Interviewer: The target is an ABM domain-containing protein from Kribbella.

Target sequence: METFEVRIAGFADVDEALAMQETVARVLCPEQEHNGPCEVPWGFSVDGPDQLVLGIYATAEKAASVVEDVRPAVEPREVTLMNGTPGRFDELADQYRIEHPAR

Starting minibinder: SIKEAVFRILLGLLERFKEVYDDEEAYNELKKSLEEAKKAMGLSNEEFMNAAFKFYSLFKKLNKKQKGKFKIASESSLRALFAAKKQLEAEQ

Structure prediction before any mutation:
């Protein structure tokens, strides 16, 4: 499992980008109100005035699935999957381990 | 350790806050609260988690002051904090 970044471009400013957060989060965790951790830990940031950055901690296969789930929800904005930036969103792996205290 | 993982989660919230908001005063308030949580790592599990939740409460308050633009990310972290508290309580 690794950290990935799902980048959503085409926003006019940071406020518009941040307004998209709830839409994207509901794609990843439709039952946010209830019952345990989401399958994929996530966090949000921004890059410049025009990109919403979704950090996720997942397998490469799951990260690709997340991108394809997010893409229709944010049309017509472009969605790009990238490897996580070293030192960014490092906390997602810690969140996963705490929420999934498995073997 | 669980305490170290929690501290890194709080640090991540601080970093995301800085990246999203241009509010130096709020950032400094959060940074002070984070340092208190760091000091509390050397104390009991209960005292540490109280400091961690105090940071989270401050984060939520300052985020609400910014009209809650960063609300979703903080809710994700809250679940992890509750899970950590439960695990630390079990470590007796």
């Amino acid at each position: 499992m690794e950290t990935f970044e799902v980048r959503i471009a085409g926003f006019a400013d940071v406020d518009e980008a941040l307004a998209m957060q709830e839409t994207v989060a509901r794609v990843l965790c439709p039952e946010q109100e209830h019952n345990g951790p989401c399958e994929v830990p996530w966090g949000f940031s921004v890059d410049g005035p025009d990109q919403l950055v979704l950090g996720i901690y997942a397998t490469a296969e799951k990260a690709a699935s997340v991108v394809e789930d997010v893409r229709p929800a944010v049309e017509p904005r472009e969605v790009t999957l990238m490897n996580g930036t070293p030192g960014r969103f490092d906390e997602l792996a810690d969140q996963y381990r705490i929420e999934h205290p498995a073997r | 350790s669980i305490k170290e993982a929690v501290f890194r989660i709080l640090l991540g919230l601080l970093e995301r806050f800085k990246e999203v908001y241009d509010d130096e005063e709020a950032y400094n308030e959060l940074k002070k609260s984070l340092e208190e949580a760091k000091k509390a790592m050397g104390l009991s599990n209960e005292e540490f988690m109280n400091a961690a939740f105090k940071f989270y409460s401050l984060f939520k308050k300052l985020n609400k002051k910014q009209k809650g633009k960063f609300k979703i990310a903080s809710e994700s972290s809250l679940r992890a904090l509750f899970a950590a508290k439960k695990q630390l309580e079990a470590e007796q």

Designer: All structures and binding changes here are computed, not measured.

Interviewer: The first variant is R16M, in the binder's first helix. Arg16 forms a salt bridge with the target's Glu91 and rests against Phe89, close to the like-charged Arg88.

Designer: That is expected to reduce affinity. Methionine touches the target's Phe44 instead, and the binder's Glu19 loses its bridge to the target's Arg88. A neutral side chain probably cannot replace the charge pairing. The starting design stays as the template.

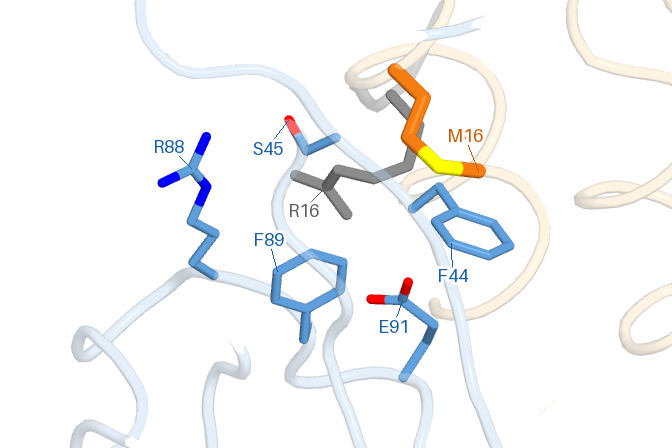
R16M near the target's Phe44, Phe89 and Glu91, with the old side chain gray, the new one orange and target residues blue. Dashes in these pictures mark polar contacts in a single prediction; some don't hold up in repeat predictions, and the text doesn't count them.

Interviewer: What about E19Q with I72V? In the first helix, Glu19 bonds to the target's Ser45 and Arg88. In the loop, Ile72 contacts the target's Gln21, Glu22, Trp42 and Phe44.

Designer: Predicted binding hardly moves, so neither is kept. Glutamine retains the Ser45 hydrogen bond without the salt bridge, and valine loses Phe44. New contacts elsewhere may compensate.

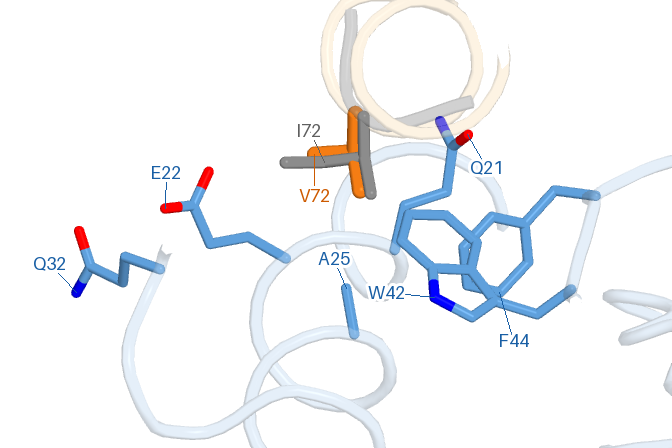
I72V beside the target's Gln21, Glu22, Trp42 and Phe44.

Interviewer: And I9T with V20F, both in the first helix? Ile9 lies against the target's Asp94 and Gln95, and Val20 against its Leu18.

Designer: The pair is predicted to diminish binding. Threonine loses Asp94. Phenylalanine adds the target's Phe44, Ser45 and Val46, but the binder's Glu19 loses its salt bridge. The ring may displace its neighbours, though either swap could be responsible.

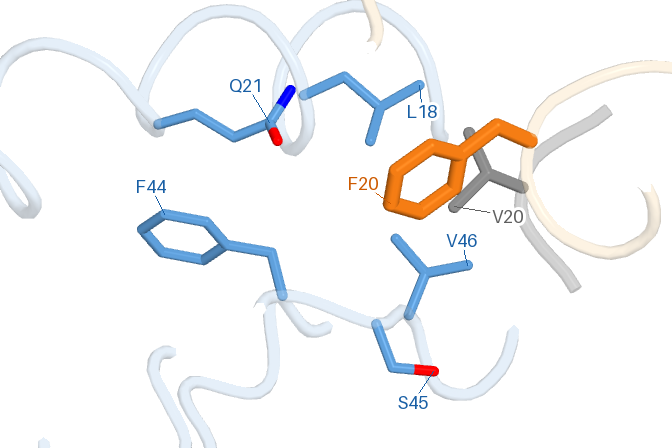
V20F among the target's Leu18, Phe44, Ser45 and Val46.

Interviewer: Suppose that valine, touching the target's Leu18, gets V20I alone?

Designer: Expected affinity stays about level. The extra carbon reaches the target's Ser45, apparently too little to matter here. The template stands.

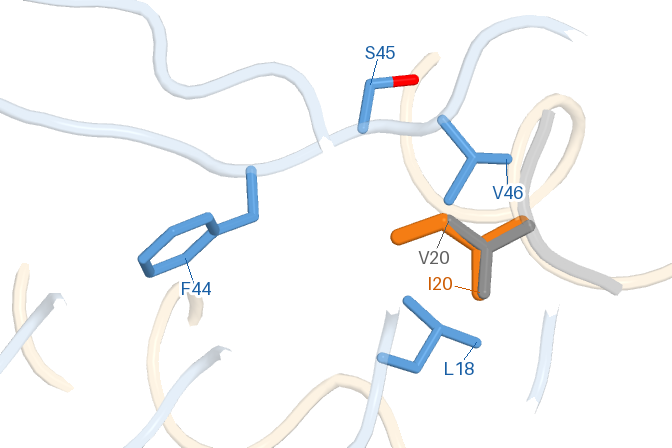
V20I near the target's Leu18 and Ser45.

Interviewer: In the fourth helix, take S77E with A84T. Ser77 grazes the target's Gln95, and Ala84 sits against its Ile98.

Designer: Together they are expected to reduce affinity. Glutamate lands near the target's Glu91, where it is probably repelled, and threonine makes only faint contact with Ile98. Both could contribute.

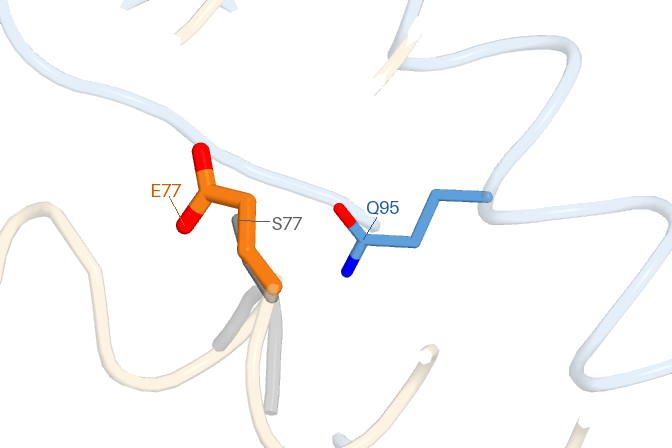
S77E beside the target's Gln95.

Interviewer: How about F70W with A80E? The loop's Phe70 touches the target's Phe44, and Ala80, in the fourth helix, meets its Gln95 and Glu99.

Designer: This variant is predicted to diminish binding. Tryptophan adds a hydrogen bond to the Phe44 backbone, but glutamate brings negative charge beside Glu99, and the binder's Ser76 loses the target's Trp42 and Gln95. Repulsion is a plausible cause, though not isolated.

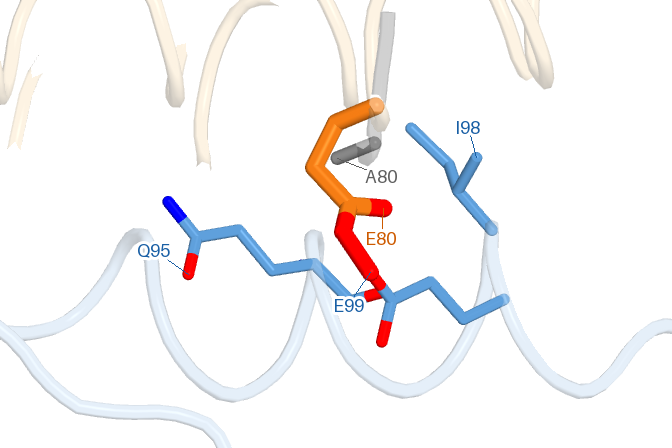
A80E near the target's Gln95, Ile98 and Glu99.

Interviewer: Then K71P with A80L? Lys71, in the loop, has no lasting target contact, while Ala80 again meets the target's Gln95 and Glu99.

Designer: These are predicted to boost binding, and both enter the template. Leucine adds the target's Ile98, and proline brushes its Gln21. The binder's Ala73 now reaches the target's Trp42. Proline restricts the backbone and may settle the loop, but this variant cannot separate the swaps.

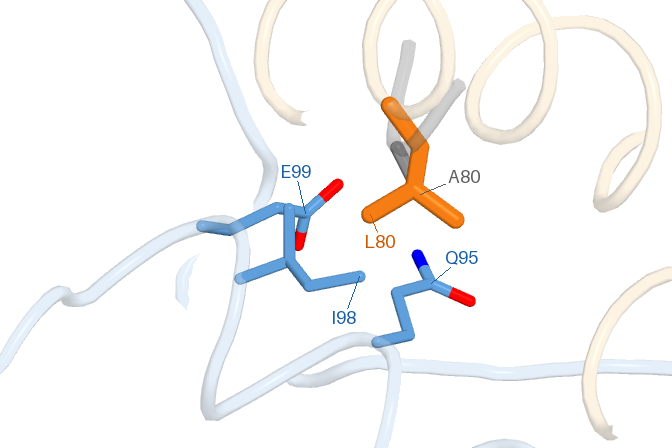
A80L near the target's Gln95, Ile98 and Glu99.

Interviewer: Now V20I with F70H. In this template, Val20 touches the target's Leu18 and Ser45, and Phe70 has no consistent partner.

Designer: The combination is expected to enhance affinity, so both carry forward. Isoleucine extends to the target's Val46, and histidine settles against its Leu18 and Ala19. The binder's Pro71 and Ala73 gain backbone hydrogen bonds to the target's Gln21, suggesting a better-seated loop. V20I alone was neutral earlier, so histidine or the changed surroundings may matter.

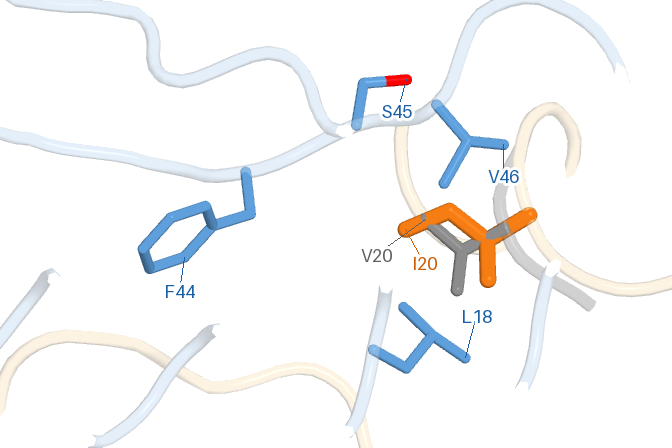
V20I among the target's Leu18, Ser45 and Val46.

Interviewer: What does L80A do? Leu80 contacts the target's Gln95, Ile98 and Glu99.

Designer: Restoring alanine is predicted to boost binding, and this becomes the template. Alanine keeps only Gln95, but the binder's Ser76 gains hydrogen bonds involving the target's Trp42 and Gln95. A small side chain probably lets the helix sit closer. That also hints that proline drove the earlier paired gain.

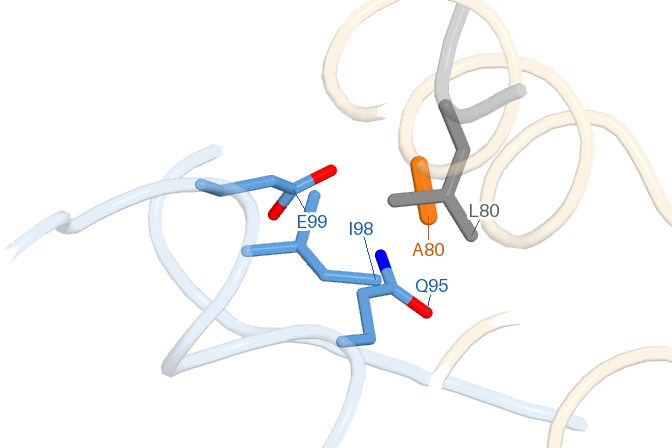
L80A near the target's Gln95, Ile98 and Glu99.

Interviewer: Next door is R79Y. Arg79 hydrogen-bonds to the backbone of the target's Cys38 and Val40 and pairs with its Glu99.

Designer: Little change in affinity is expected, and arginine stays. Tyrosine only skims the target's Gln32, Asn35 and Glu99. The contacts don't explain why losing those bonds costs so little.

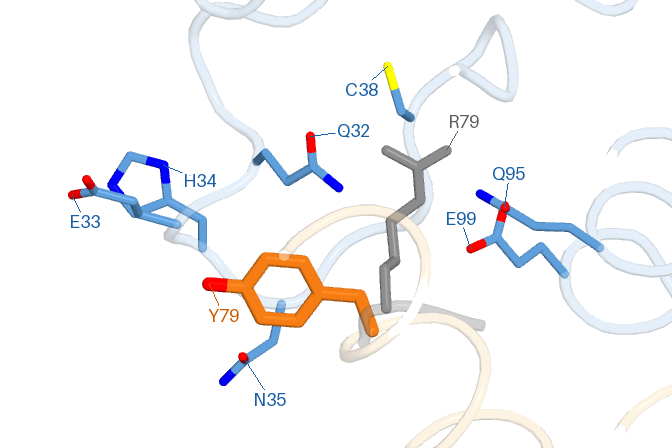
R79Y near the target's Gln32, Asn35, Cys38 and Glu99.

Interviewer: And R8K, in the first helix? Arg8 forms a salt bridge with the target's Asp94, near its Arg97.

Designer: Binding is predicted to be much the same, leaving the template as it is. Lysine still touches Asp94 without the bridge. Relief from repulsion by Arg97 may offset that loss.

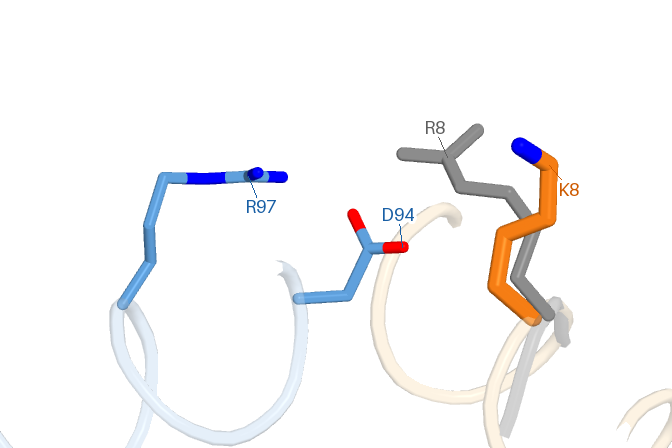
R8K beside the target's Asp94 and Arg97.

Interviewer: Consider R16M with I72L. Arg16 holds the target's Glu91 and Phe89, while Ile72 now only grazes its Gln21 and Phe44.

Designer: That is expected to reduce affinity sharply. Leucine rests on Phe44, but methionine loses the salt bridge and makes only glancing contacts. This fits the earlier R16M result, though leucine may add to the cost.

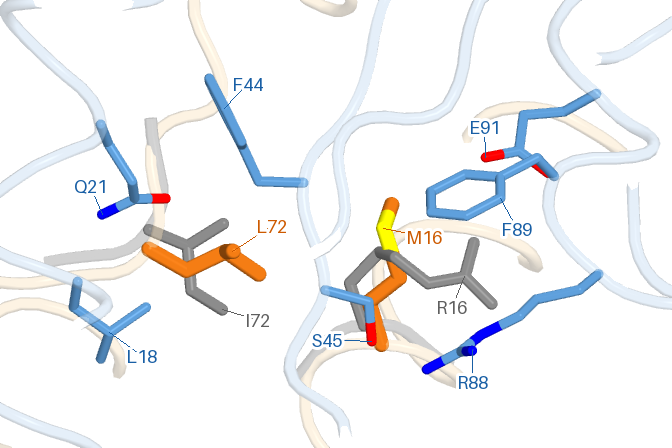
R16M and I72L with the target's Gln21, Phe44, Phe89 and Glu91.

Interviewer: What of R8Q with E75L? Arg8 pairs with the target's Asp94. Glu75, in the fourth helix, pairs with the target's Arg26 and touches Trp42, close to Glu22.

Designer: Predicted binding is essentially unchanged, and neither is adopted. Glutamine keeps contact with Asp94, and leucine with Trp42. Both bridges vanish, but so do the neighbouring like-charge encounters, which may balance out.

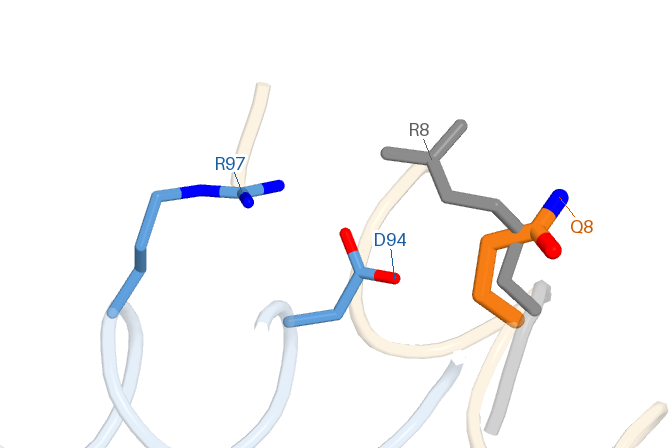
R8Q beside the target's Asp94 and Arg97.

Interviewer: In the loop, G68K? Gly68 has only slight contact with the target's Asp15.

Designer: No real shift in affinity is expected, so glycine remains. Lysine lies along the target's Val14, Asp15 and Leu18, but the binder's His70 loses a backbone hydrogen bond to Asp15, possibly an even trade.

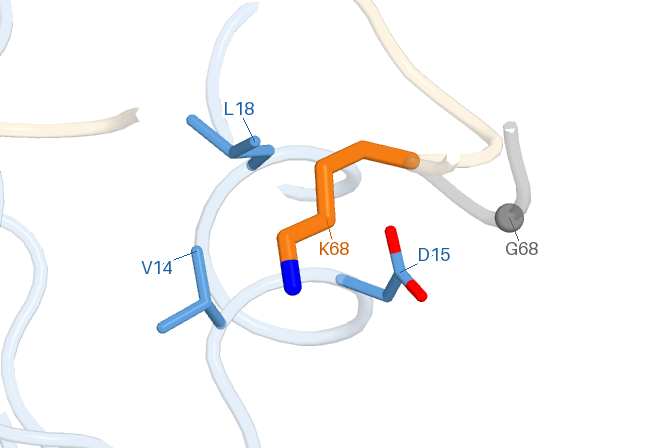
G68K near the target's Val14, Asp15 and Leu18.

Interviewer: How do E75F and S76T fare? Glu75 engages the target's Arg26 and Trp42, and Ser76 hydrogen-bonds to its Gln95 and the Trp42 backbone.

Designer: They are predicted to diminish binding. Both still touch Trp42, but the Arg26 bridge and the Gln95 bonds disappear. Since the E75L variant tolerated losing that bridge, threonine's extra methyl or the bulky ring seems the likelier cause.

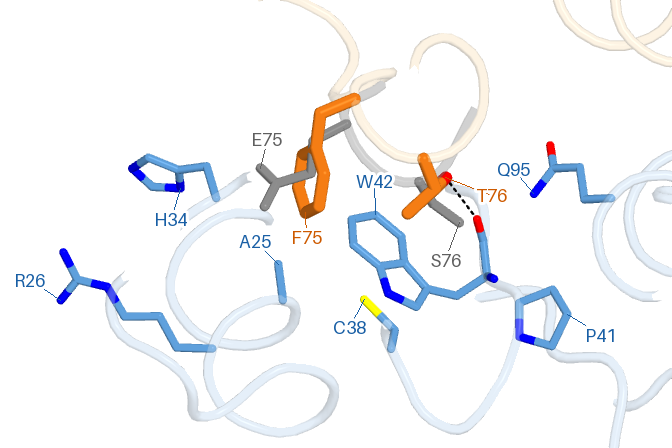
E75F and S76T with the target's Arg26, Trp42 and Gln95.

Interviewer: And I72V with E75I? Ile72 brushes the target's Gln21 and Phe44, and Glu75 meets its Arg26 and Trp42.

Designer: This pair is expected to reduce affinity greatly. Valine's contacts stay faint, and isoleucine keeps only Trp42. The binder's His70, Ala73 and Ser76 each lose an interaction. Isoleucine, branched near the backbone, may disturb the helix and adjoining loop, although neither swap is isolated.

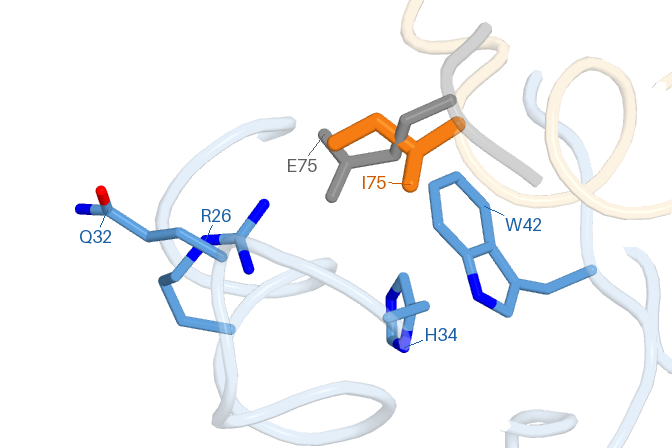
E75I near the target's Arg26 and Trp42.

Interviewer: Take I20R with H70Y. Ile20 lies against the target's Leu18, Ser45 and Val46. His70 touches the target's Leu18 and Ala19 and hydrogen-bonds to Asp15 through both backbone and side chain.

Designer: Here the swaps are predicted to diminish binding. Arginine gains a salt bridge to Asp15 but leaves Ser45 and Val46, and tyrosine loses the side-chain hydrogen bond. The new bridge apparently cannot replace that close fit.

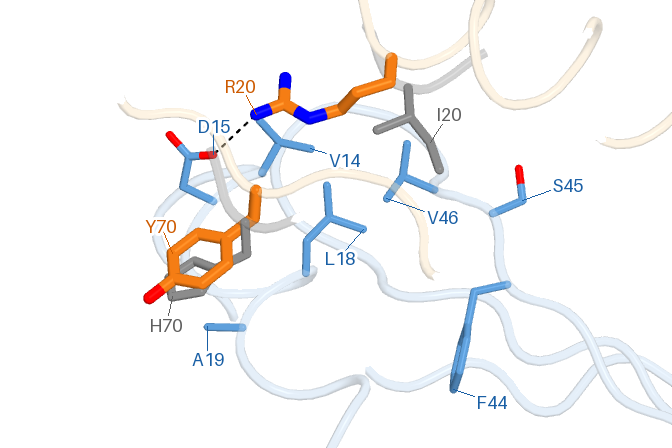
I20R and H70Y with the target's Asp15, Leu18, Ser45 and Val46.

Interviewer: What about I20M with R79Q? Ile20 has those same partners, and Arg79 bonds to the target's Cys38, Val40 and Glu99.

Designer: They are expected to reduce affinity. Methionine adds the target's Phe44, while glutamine gives up arginine's bonds and shifts to the target's Gly36 and Pro37. Because R79Y was tolerated, methionine's flexibility may be the cost, but that is uncertain.

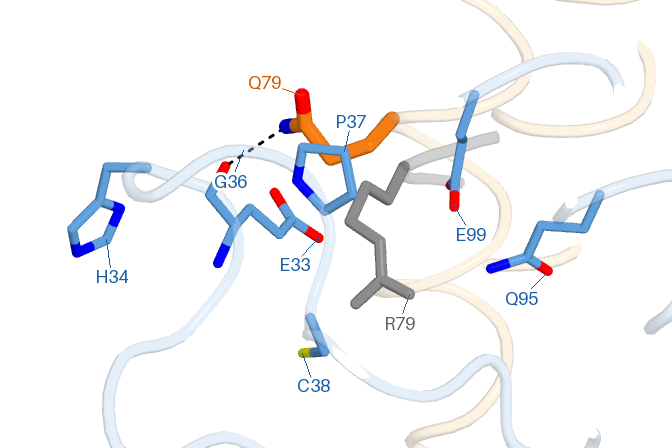
R79Q near the target's Gly36, Pro37, Cys38 and Glu99.

Interviewer: Which design comes out best?

Designer: The template carrying V20I, F70H and K71P, with Ala80 restored. These swaps are expected to enhance affinity greatly over the start, and the interface is confidently predicted.

Final sequence: SIKEAVFRILLGLLERFKEIYDDEEAYNELKKSLEEAKKAMGLSNEEFMNAAFKFYSLFKKLNKKQKGKHPIASESSLRALFAAKKQLEAEQ

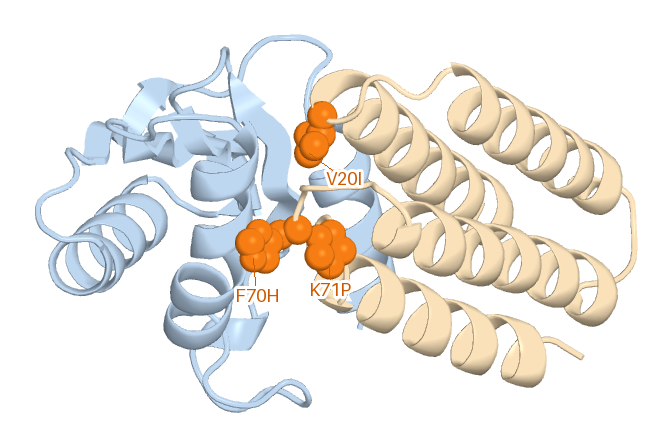
The final complex, with the target pale blue, the binder pale orange and side chains that differ from the start as orange spheres.

Interviewer: So what does this target want from a binder?

Designer: In the binder's first helix, the predictions favor Arg16 against the target's Glu91 and Phe89, and a compact, branched hydrophobic residue at position 20 over its Leu18, Ser45 and Val46. In the loop, they favor His70 bonding to the target's Asp15, and Pro71 beside its Gln21. In the fourth helix, they favor small residues: Ser76 linking the target's Trp42 and Gln95, Ala80 against its Gln95, and Ala84 against its Ile98.

The salt bridges from binder positions 8, 75 and 79 appear replaceable, though not by every side chain. The predictions disfavor methionine at 16 and leucine at 80. On evidence from paired swaps only, they also argue against long or bulky residues at 20, isoleucine or phenylalanine at 75, threonine at 76, and acidic residues at 77 or 80, facing the target's Glu91 and Glu99.